# An antibody Fv against the PRC barrel of RimM

The PRC barrel domain of the ribosome maturation factor RimM from Prochlorococcus marinus presents a chemically mixed site. Aliphatic side chains and prolines lie close to carboxylates, arginines and exposed backbone, so an antibody has to cover the greasy surface without leaving the polar groups stranded.

Target sequence: EGEFHLLDLVGLEARLQAEGPAIGHVIDLTTAGNDLLEIELLTGRRVLVPFVEAIVPEVQLNQGWLRLTPPPGL

Starting Fv: VH: QVQLVQSGAEVKKPGASVKVSCKASGYSFIDSAFHWVRQAPGQGLEWMGRINIEGNTIKYAPRLQDRVTMTRDTSTSTVYMELSSLRSEDTAVYYCARQERDEPDKEYWGQGTTVTVSS VL: DVVMTQSPLSLPVTLGQPASISCKSSQSLQEIFGVTGLNWFQQRPGQSPRRLIYEVSKRDSGVPDRFSGSGSGTDFTLKISRVEAEDVGVYYCMQGNQLPGTFGQGTRLEIK

Here is the predicted structure of the unmutated complex.
């Protein structure tokens, strides 16, 4: 429940709110030094997101999504 | 040069299905995402969904998700949009649009496919 | 769904004069890791749509610099510094910040 393989994150829907609409999805991840998620936004633009609790506070593998809290101004 | 060529116009009866193709050339197909957008006669644009080719990741507009299927064939560099249980209000021009992963400032559009749904 | 509301819906302009089209979203389009998915499209009579502006203010390749985009939050603007005859058509804003992507109702630009 609190443990998962990082590869299980690929394909998860990204949301800003737990009950909100999708804003993108996880397409890949990188583990060199820091764990980073590559997230494809709805427009197709890809962004690198640090996989830390302050930015990704919630991961719901059984429901297929994770929640992001992007920093202000990035 | 990048080109998107869509299949020809279709006339369908209510309740039928239509499958529109969009064949891409030029750039690597695997590195592309495709959007489908439709436009009813005299109306504005409606986004239908997007397919990312590499991961076969698909997002549908929720209003259409029960009737639309998007697929790809990497061997022919073609994406498809199939709409089932057609209604008269599905009469529209259907467009595919292609975005390249590494060229965010470029977006290419097909010529459009007219689908007419009438009794 | 995010409702995108354009004004004006009809925009007659004299050749060589500036034009401005407003697009308002029903929800703030939050900047997400440096990206705001607000785009502008042009559809000339009888043609497919063409993207002019992506991510609020970035011009697509080959789009003349007389086109510019700006805005944030709920208020966005497309400007044409000097309207030319080839600019006749319908202009749409579109948000791709959240599912589903949604278009404004369109602004018909014509030469008076």
């Amino acid at each position: 429940e609190g443990e998962f393989h990082l590869l299980d994150l690929v394909g998860l829907e990204a949301r800003l709110q737990a009950e909100g609409p999708a804003i993108g999805h996880v397409i890949d991840l990188t583990t060199a030094g820091n764990d980073l998620l590559e997230i494809e936004l709805l427009t197709g633009r890809r962004v690198l997101v640090p996989f830390v609790e302050a930015i990704v506070p919630e991961v719901q593998l059984n429901q297929g999504w994770l929640r992001l809290t992007p920093p202000p101004g990035l | 040069q990048v080109q998107l060529v869509q299949s020809g116009a279709e006339v369908k009866k209510p309740g039928a299905s239509v499958k529109v193709s969009c064949k891409a050339s030029g750039y690597s197909f695997i590195d592309s995402a495709f959007h489908w957008v439709r436009q009813a006669p005299g109306q504005g644009l409606e986004w239908m969904g997007r397919i990312n080719i590499e991961g076969n990741t698909i997002k549908y507009a929720p209003r259409l998700q029960d009737r639309v299927t998007m697929t790809r064939d990497t061997s022919t560099s073609t994406v498809y949009m199939e709409l089932s249980s057609l209604r008269s209000e599905d009469t529209a021009v259907y467009y595919c649009a292609r975005q390249e992963r590494d060229e965010p400032d470029k977006e290419y559009w097909g010529q459009g496919t007219t689908v007419t749904v009438s009794s | 769904d995010v409702v995108m509301t354009q004004s004006p819906l009809s925009l007659p302009v004299t050749l060589g004069q500036p034009a401005s089209i407003s697009c308002k979203s029903s929800q703030s389009l939050q900047e997400i890791f440096g990206v705001t998915g607000l785009n502008w499209f042009q559809q000339r009579p009888g043609q497919s749509p063409r993207r002019l502006i992506y991510e609020v203010s970035k011009r697509d390749s080959g789009v003349p610099d007389r086109f510019s985009g700006s805005g944030s939050g709920t208020d966005f603007t497309l400007k044409i510094s000097r309207v030319e005859a080839e600019d006749v058509g319908v202009y749409y804003c579109m948000q791709g910040n959240q599912l589903p992507g949604t278009f404004g109702q369109g602004t018909r630009l014509e030469i008076k």

All structures here are models, and each verdict of stronger, weaker or similar binding comes from computation, not measurement. Numbering is sequential along each chain. Antibody residues are marked heavy-chain or light-chain, and each design is compared with the parent sequence, meaning the best one up to that point.

## The light-chain loops

The first design carries light-chain Gly96Leu, and predicted binding is improved. The glycine, in CDR-L3, only grazes target Leu42 and Thr43, whereas leucine rests against both. Some packing disappears elsewhere: heavy-chain Trp47 with target Leu42, heavy-chain Arg50 with target Glu40, and light-chain Glu31 with target Leu74. Filling the space beside this target loop with hydrocarbon apparently outweighs those losses, and the leucine is kept.

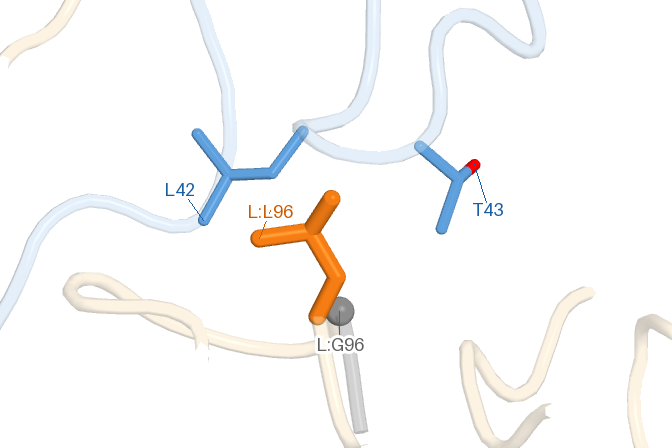
Light-chain Gly96Leu beside target Leu42 and Thr43, with the old side chain in gray, the new one in orange and the target residues in blue. Here and below, any dashes link polar atoms that lie close in one sampled model; only those that persist from model to model count as bonds in the text.

Light-chain Ile32Tyr, in CDR-L1, is predicted to diminish binding sharply. The isoleucine lies against target Leu16 and Ile23, an aliphatic side chain on an aliphatic patch. The tyrosine variant cannot be placed reliably, so there are no new contacts to interpret, although a large ring with a polar tip may simply suit the patch poorly.

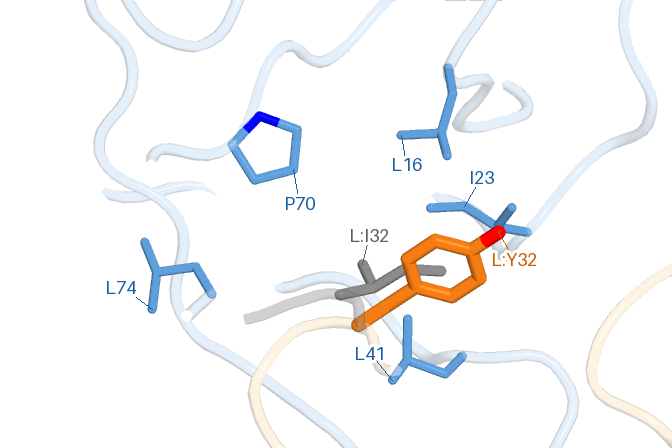
Light-chain Ile32Tyr among target Leu16, Ile23, Leu41, Pro70 and Leu74.

With light-chain Leu96Lys, the design comes out far behind in the prediction. It gives up the leucine that covers target Leu42 and Thr43, and again no trustworthy bound arrangement emerges. One plausible cost is stripping water from an ammonium group that has no acidic partner.

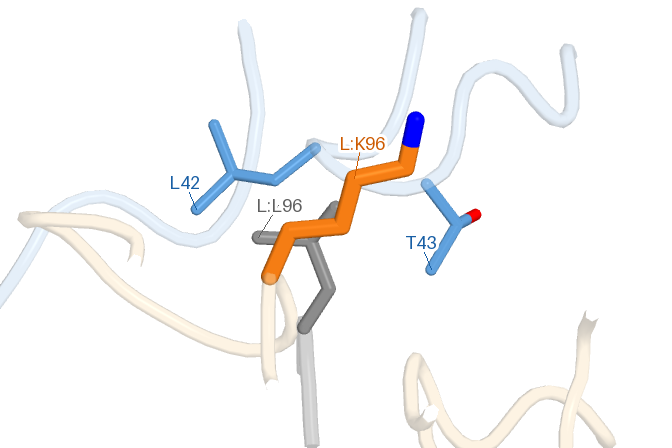
Light-chain Leu96Lys next to target Leu42 and Thr43.

Light-chain Gly34Tyr reduces predicted binding. This CDR-L1 glycine hardly reaches target Leu74, while tyrosine makes proper contact with it, so the contacts do not explain the loss. Perhaps the loop needs a backbone conformation that comes more easily to glycine, which stays.

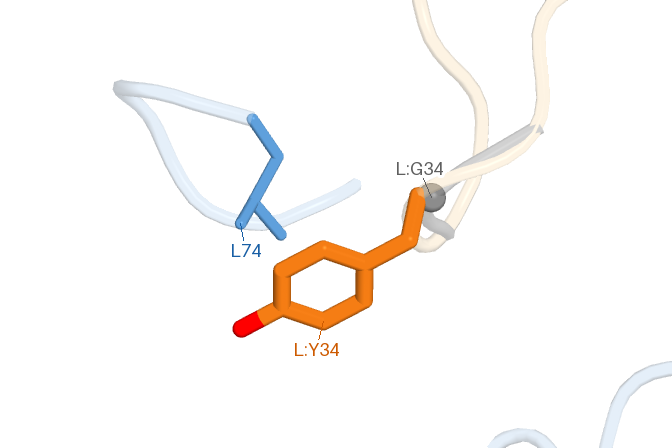
Light-chain Gly34Tyr and target Leu74.

For light-chain Ile32Gln, predicted binding is greatly reduced. Glutamine still meets target Ile23 but lets go of Leu16, and the neighboring light-chain Phe33 loses target Ile55. An amide is probably a poor cover for this nonpolar surface. Taken with the tyrosine result, this suggests that both the shape and the hydrophobicity of isoleucine matter.

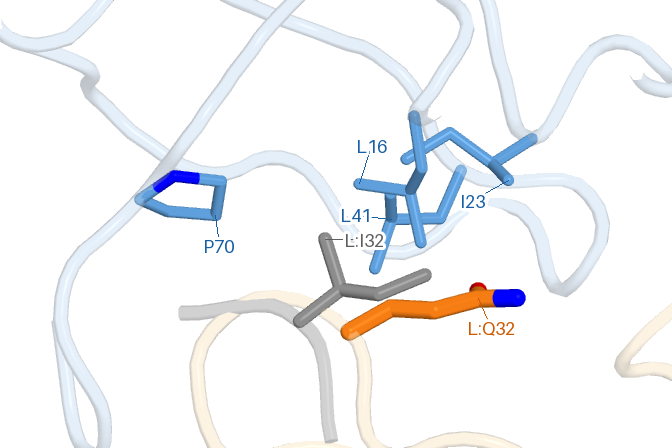
Light-chain Ile32Gln with target Leu16, Ile23, Leu41 and Pro70.

Back in CDR-L3, light-chain Leu99Ala is predicted to boost binding. The leucine leans on target Ala22 and also forms a backbone-to-backbone hydrogen bond with it. Alanine retains only the hydrogen bond. No new contact accounts for the gain, but a smaller side chain may let the two backbones pair with less crowding. The alanine joins the parent sequence.

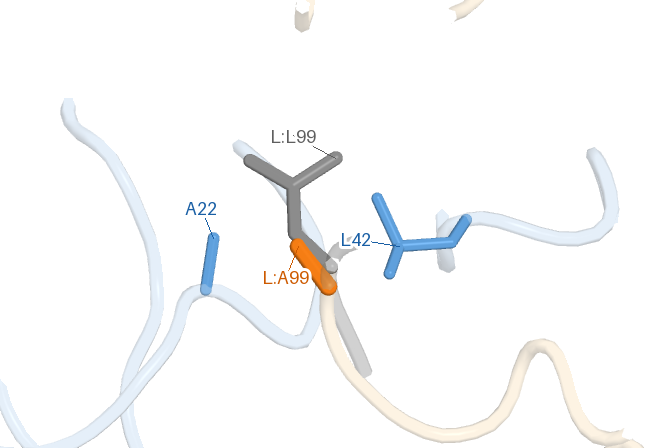
Light-chain Leu99Ala near target Ala22 and Leu42.

Light-chain Glu55Trp, in CDR-L2, falls far behind in the prediction. A salt bridge with target Arg45 is exchanged for a hydrogen bond to the backbone of target Thr43, and the antibody shifts on the barrel. Heavy-chain Arg50 loses its hydrogen bond to the target Leu42 backbone, while light-chain Gln30 and Val35 part from target Leu16 and Leu41, respectively. The missing charge and the added bulk could both contribute, and the glutamate is retained.

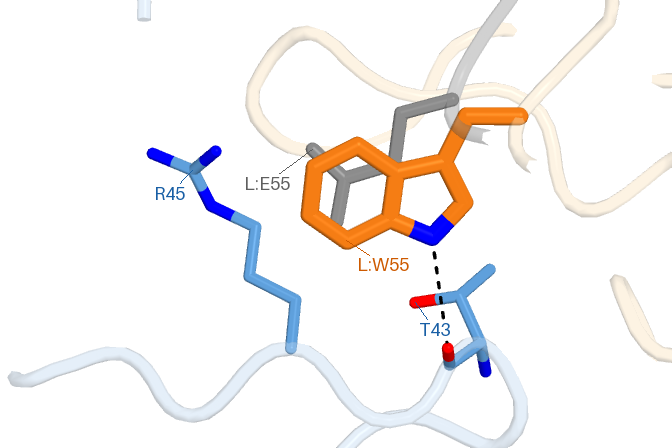
Light-chain Glu55Trp beside target Thr43 and Arg45.

## CDR-H2 and the neighboring light-chain surface

Heavy-chain Gly55Lys comes out ahead in the prediction. The glycine has no consistent partner, but lysine reaches from CDR-H2 to target Ile27, lying along it and donating a hydrogen bond to its backbone. A hydrocarbon stem with a polar tip seems well matched to a strand that offers both kinds of surface. Heavy-chain Lys59 also gains contact with target Leu42, while light-chain Gln30 leaves target Leu16. The substitution is carried forward.

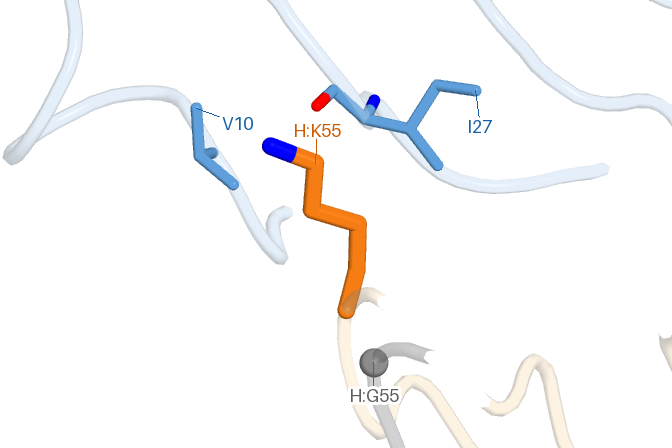
Heavy-chain Gly55Lys with target Val10 and Ile27.

Light-chain Gln98Val leaves predicted binding essentially unchanged. Either side chain sits against target Pro21, which suggests that the amide adds little to this CDR-L3 contact. The parent sequence keeps its glutamine.

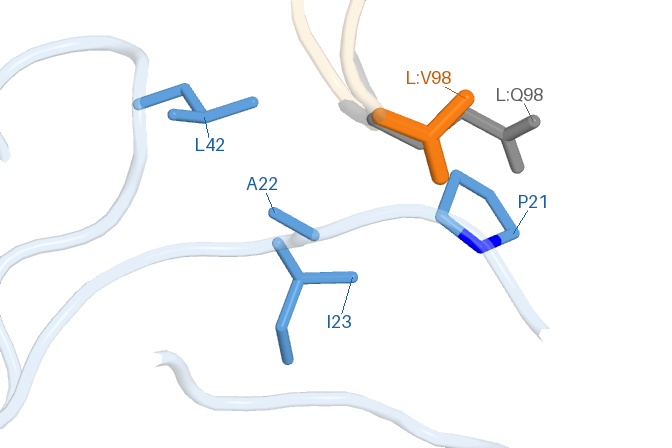
Light-chain Gln98Val near target Pro21, Ala22, Ile23 and Leu42.

The combination heavy-chain Arg50Ile + light-chain Ile32Tyr + light-chain Leu96Lys is predicted to diminish binding severely. The arginine forms a salt bridge with target Glu40 and both contacts target Leu42 and hydrogen-bonds to its backbone, whereas isoleucine scarcely reaches either. Here the tyrosine does sit on target Leu16 and Ile23, and the lysine on target Leu42 and Thr43, like the residues they replace.

Around them, heavy-chain Trp47, Lys55 and Thr57 gain contacts with target Leu42, Asp28 and His25, respectively. Heavy-chain Lys59 loses target Leu42, and light-chain Phe33 loses target Ile55 and Pro71. Both light-chain substitutions fare badly alone, so the cost of removing the salt bridge cannot be separated out, and none of the three is kept.

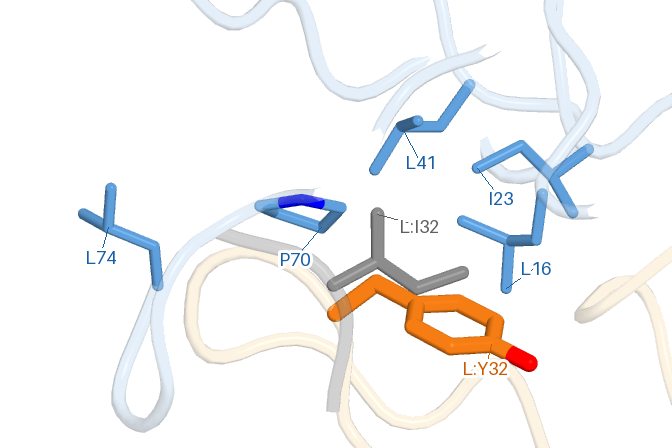
Light-chain Ile32Tyr in the combined design, with target Leu16, Ile23, Leu41, Pro70 and Leu74.

With heavy-chain Asn52Tyr, predicted binding is reduced. Asparagine hydrogen-bonds to target Glu40, while the ring merely lies against Glu40 and Ile27. Heavy-chain Arg50 also trades its hydrogen bond to the target Leu42 backbone for one to target His25, and light-chain Gln30 regains target Leu16. Covering a carboxylate while removing one of its donors is probably a poor exchange, and the asparagine stays.

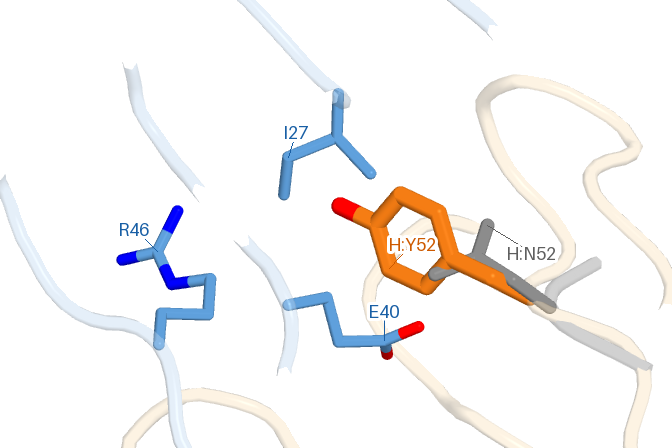
Heavy-chain Asn52Tyr among target Ile27, Glu40 and Arg46.

## The CDR-L3 backbone contact and the CDR-L1 tip

Light-chain Ala99Tyr puts the design far behind in the prediction. The backbone hydrogen bond to target Ala22 survives and the ring adds contact with that residue, but heavy-chain Lys59 loses both target Ala22 and Leu42. A new hydrogen bond from heavy-chain Thr57 to target His25 and renewed contact between light-chain Gln30 and target Leu16 do not compensate. Since alanine outperforms both leucine and tyrosine, room at this position appears limited.

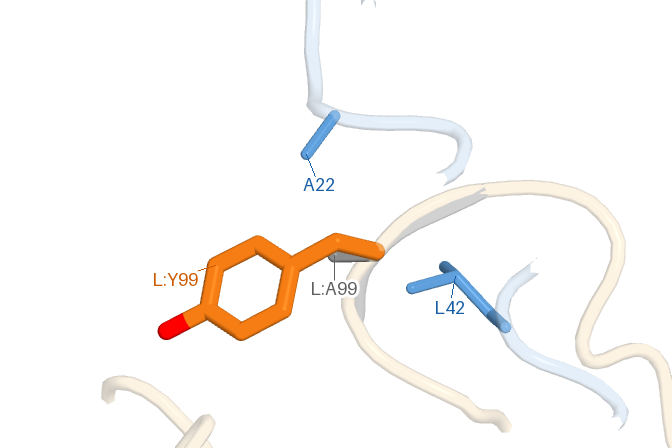
Light-chain Ala99Tyr beside target Ala22 and Leu42.

Light-chain Phe33Leu comes out about level in the prediction. Phenylalanine spreads across target Val47, Val49, Ile55, Pro70 and Pro71. Leucine keeps the valines and Pro70 but takes up Ile39 and Leu74 in place of the others, and heavy-chain Arg50 adds packing with target Glu40. This hydrophobic patch seems to accept either shape, and phenylalanine remains in the parent sequence.

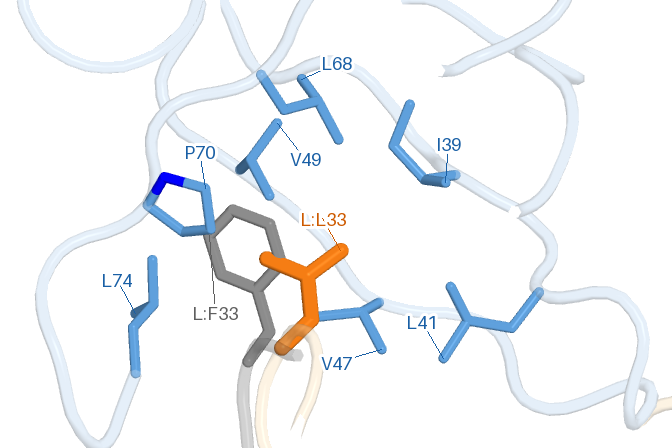
Light-chain Phe33Leu with target Ile39, Val47, Val49, Pro70, Leu74 and their neighbors.

## The heavy-chain loops against the barrel strands

Predicted binding is about the same after heavy-chain Lys55Arg. Arginine preserves the contact and backbone hydrogen bond with target Ile27, reaches target Val10 and forms a salt bridge with target Asp28. The additions bring no evident benefit, possibly because water competes well for such an ion pair. Lysine is retained.

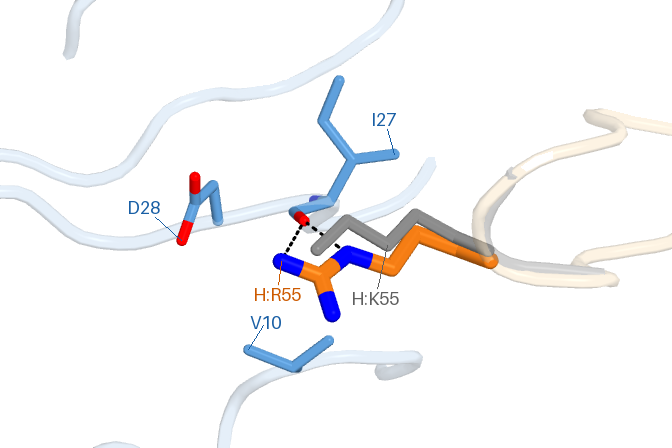
Heavy-chain Lys55Arg near target Val10, Ile27 and Asp28.

Heavy-chain Arg50Lys + Thr57Ile + Arg101Trp is predicted to boost binding. The lysine maintains the salt bridge with target Glu40, lies against Glu40 and Leu42, and hydrogen-bonds to the backbone of target Leu41 instead of Leu42. Where threonine meets only target His25, isoleucine also covers Gly11 and Ile27. In CDR-H3, tryptophan keeps the contact with target Arg46 without placing a positive charge beside it. Broader packing and relief of repulsion are both reasonable explanations, but no design isolates any one of these substitutions. All three are kept.

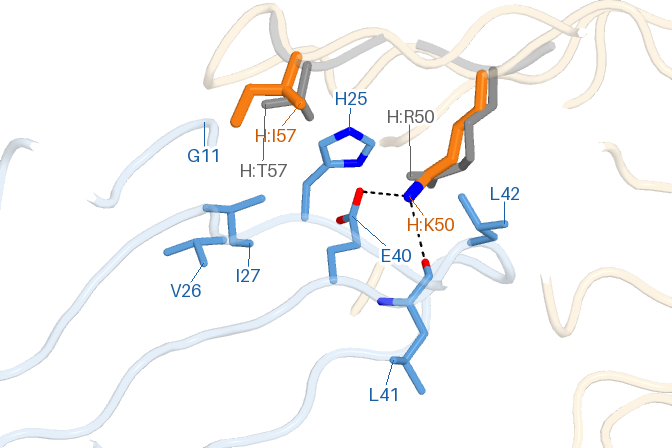
Heavy-chain Arg50Lys + Thr57Ile with target Gly11, His25, Ile27, Glu40, Leu41 and Leu42.

## The whole interface

This last design is the best of the series and is predicted to bind far better than the starting Fv. It combines light-chain Gly96Leu + Leu99Ala with heavy-chain Arg50Lys + Gly55Lys + Thr57Ile + Arg101Trp.

Final Fv: VH: QVQLVQSGAEVKKPGASVKVSCKASGYSFIDSAFHWVRQAPGQGLEWMGKINIEKNIIKYAPRLQDRVTMTRDTSTSTVYMELSSLRSEDTAVYYCARQEWDEPDKEYWGQGTTVTVSS VL: DVVMTQSPLSLPVTLGQPASISCKSSQSLQEIFGVTGLNWFQQRPGQSPRRLIYEVSKRDSGVPDRFSGSGSGTDFTLKISRVEAEDVGVYYCMQLNQAPGTFGQGTRLEIK

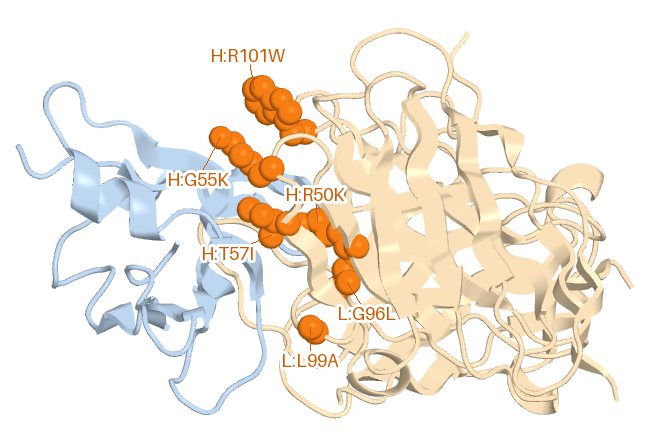
The final complex, with the target in pale blue, the antibody in pale orange and the side chains that differ from the start as orange spheres.

The predictions favor a light chain that supplies fitted hydrophobic surface: isoleucine at position 32 for target Leu16 and Ile23, phenylalanine or leucine at 33 for the patch around target Val47, and leucine at 96 for target Leu42 and Thr43. They prefer a small residue at light-chain 99, where the backbone makes the bond, glycine at 34, and glutamate at 55 opposite target Arg45. Light-chain 98 accepts glutamine or valine.

On the heavy chain, they favor a basic residue at 50 and asparagine at 52 around target Glu40, and lysine or arginine at 55 by target Ile27 and Asp28. The best combination also places isoleucine at heavy-chain 57 and an uncharged aromatic at 101, facing target Arg46.

The changes to avoid, by these predictions, are polar or charged groups at light-chain 32 and 96, and large rings in place of the small residues at light-chain 34 and 99 or the polar partners at light-chain 55 and heavy-chain 52. On this surface, extra contact alone is a poor guide to predicted binding, and matching size and chemistry to each patch appears to matter more.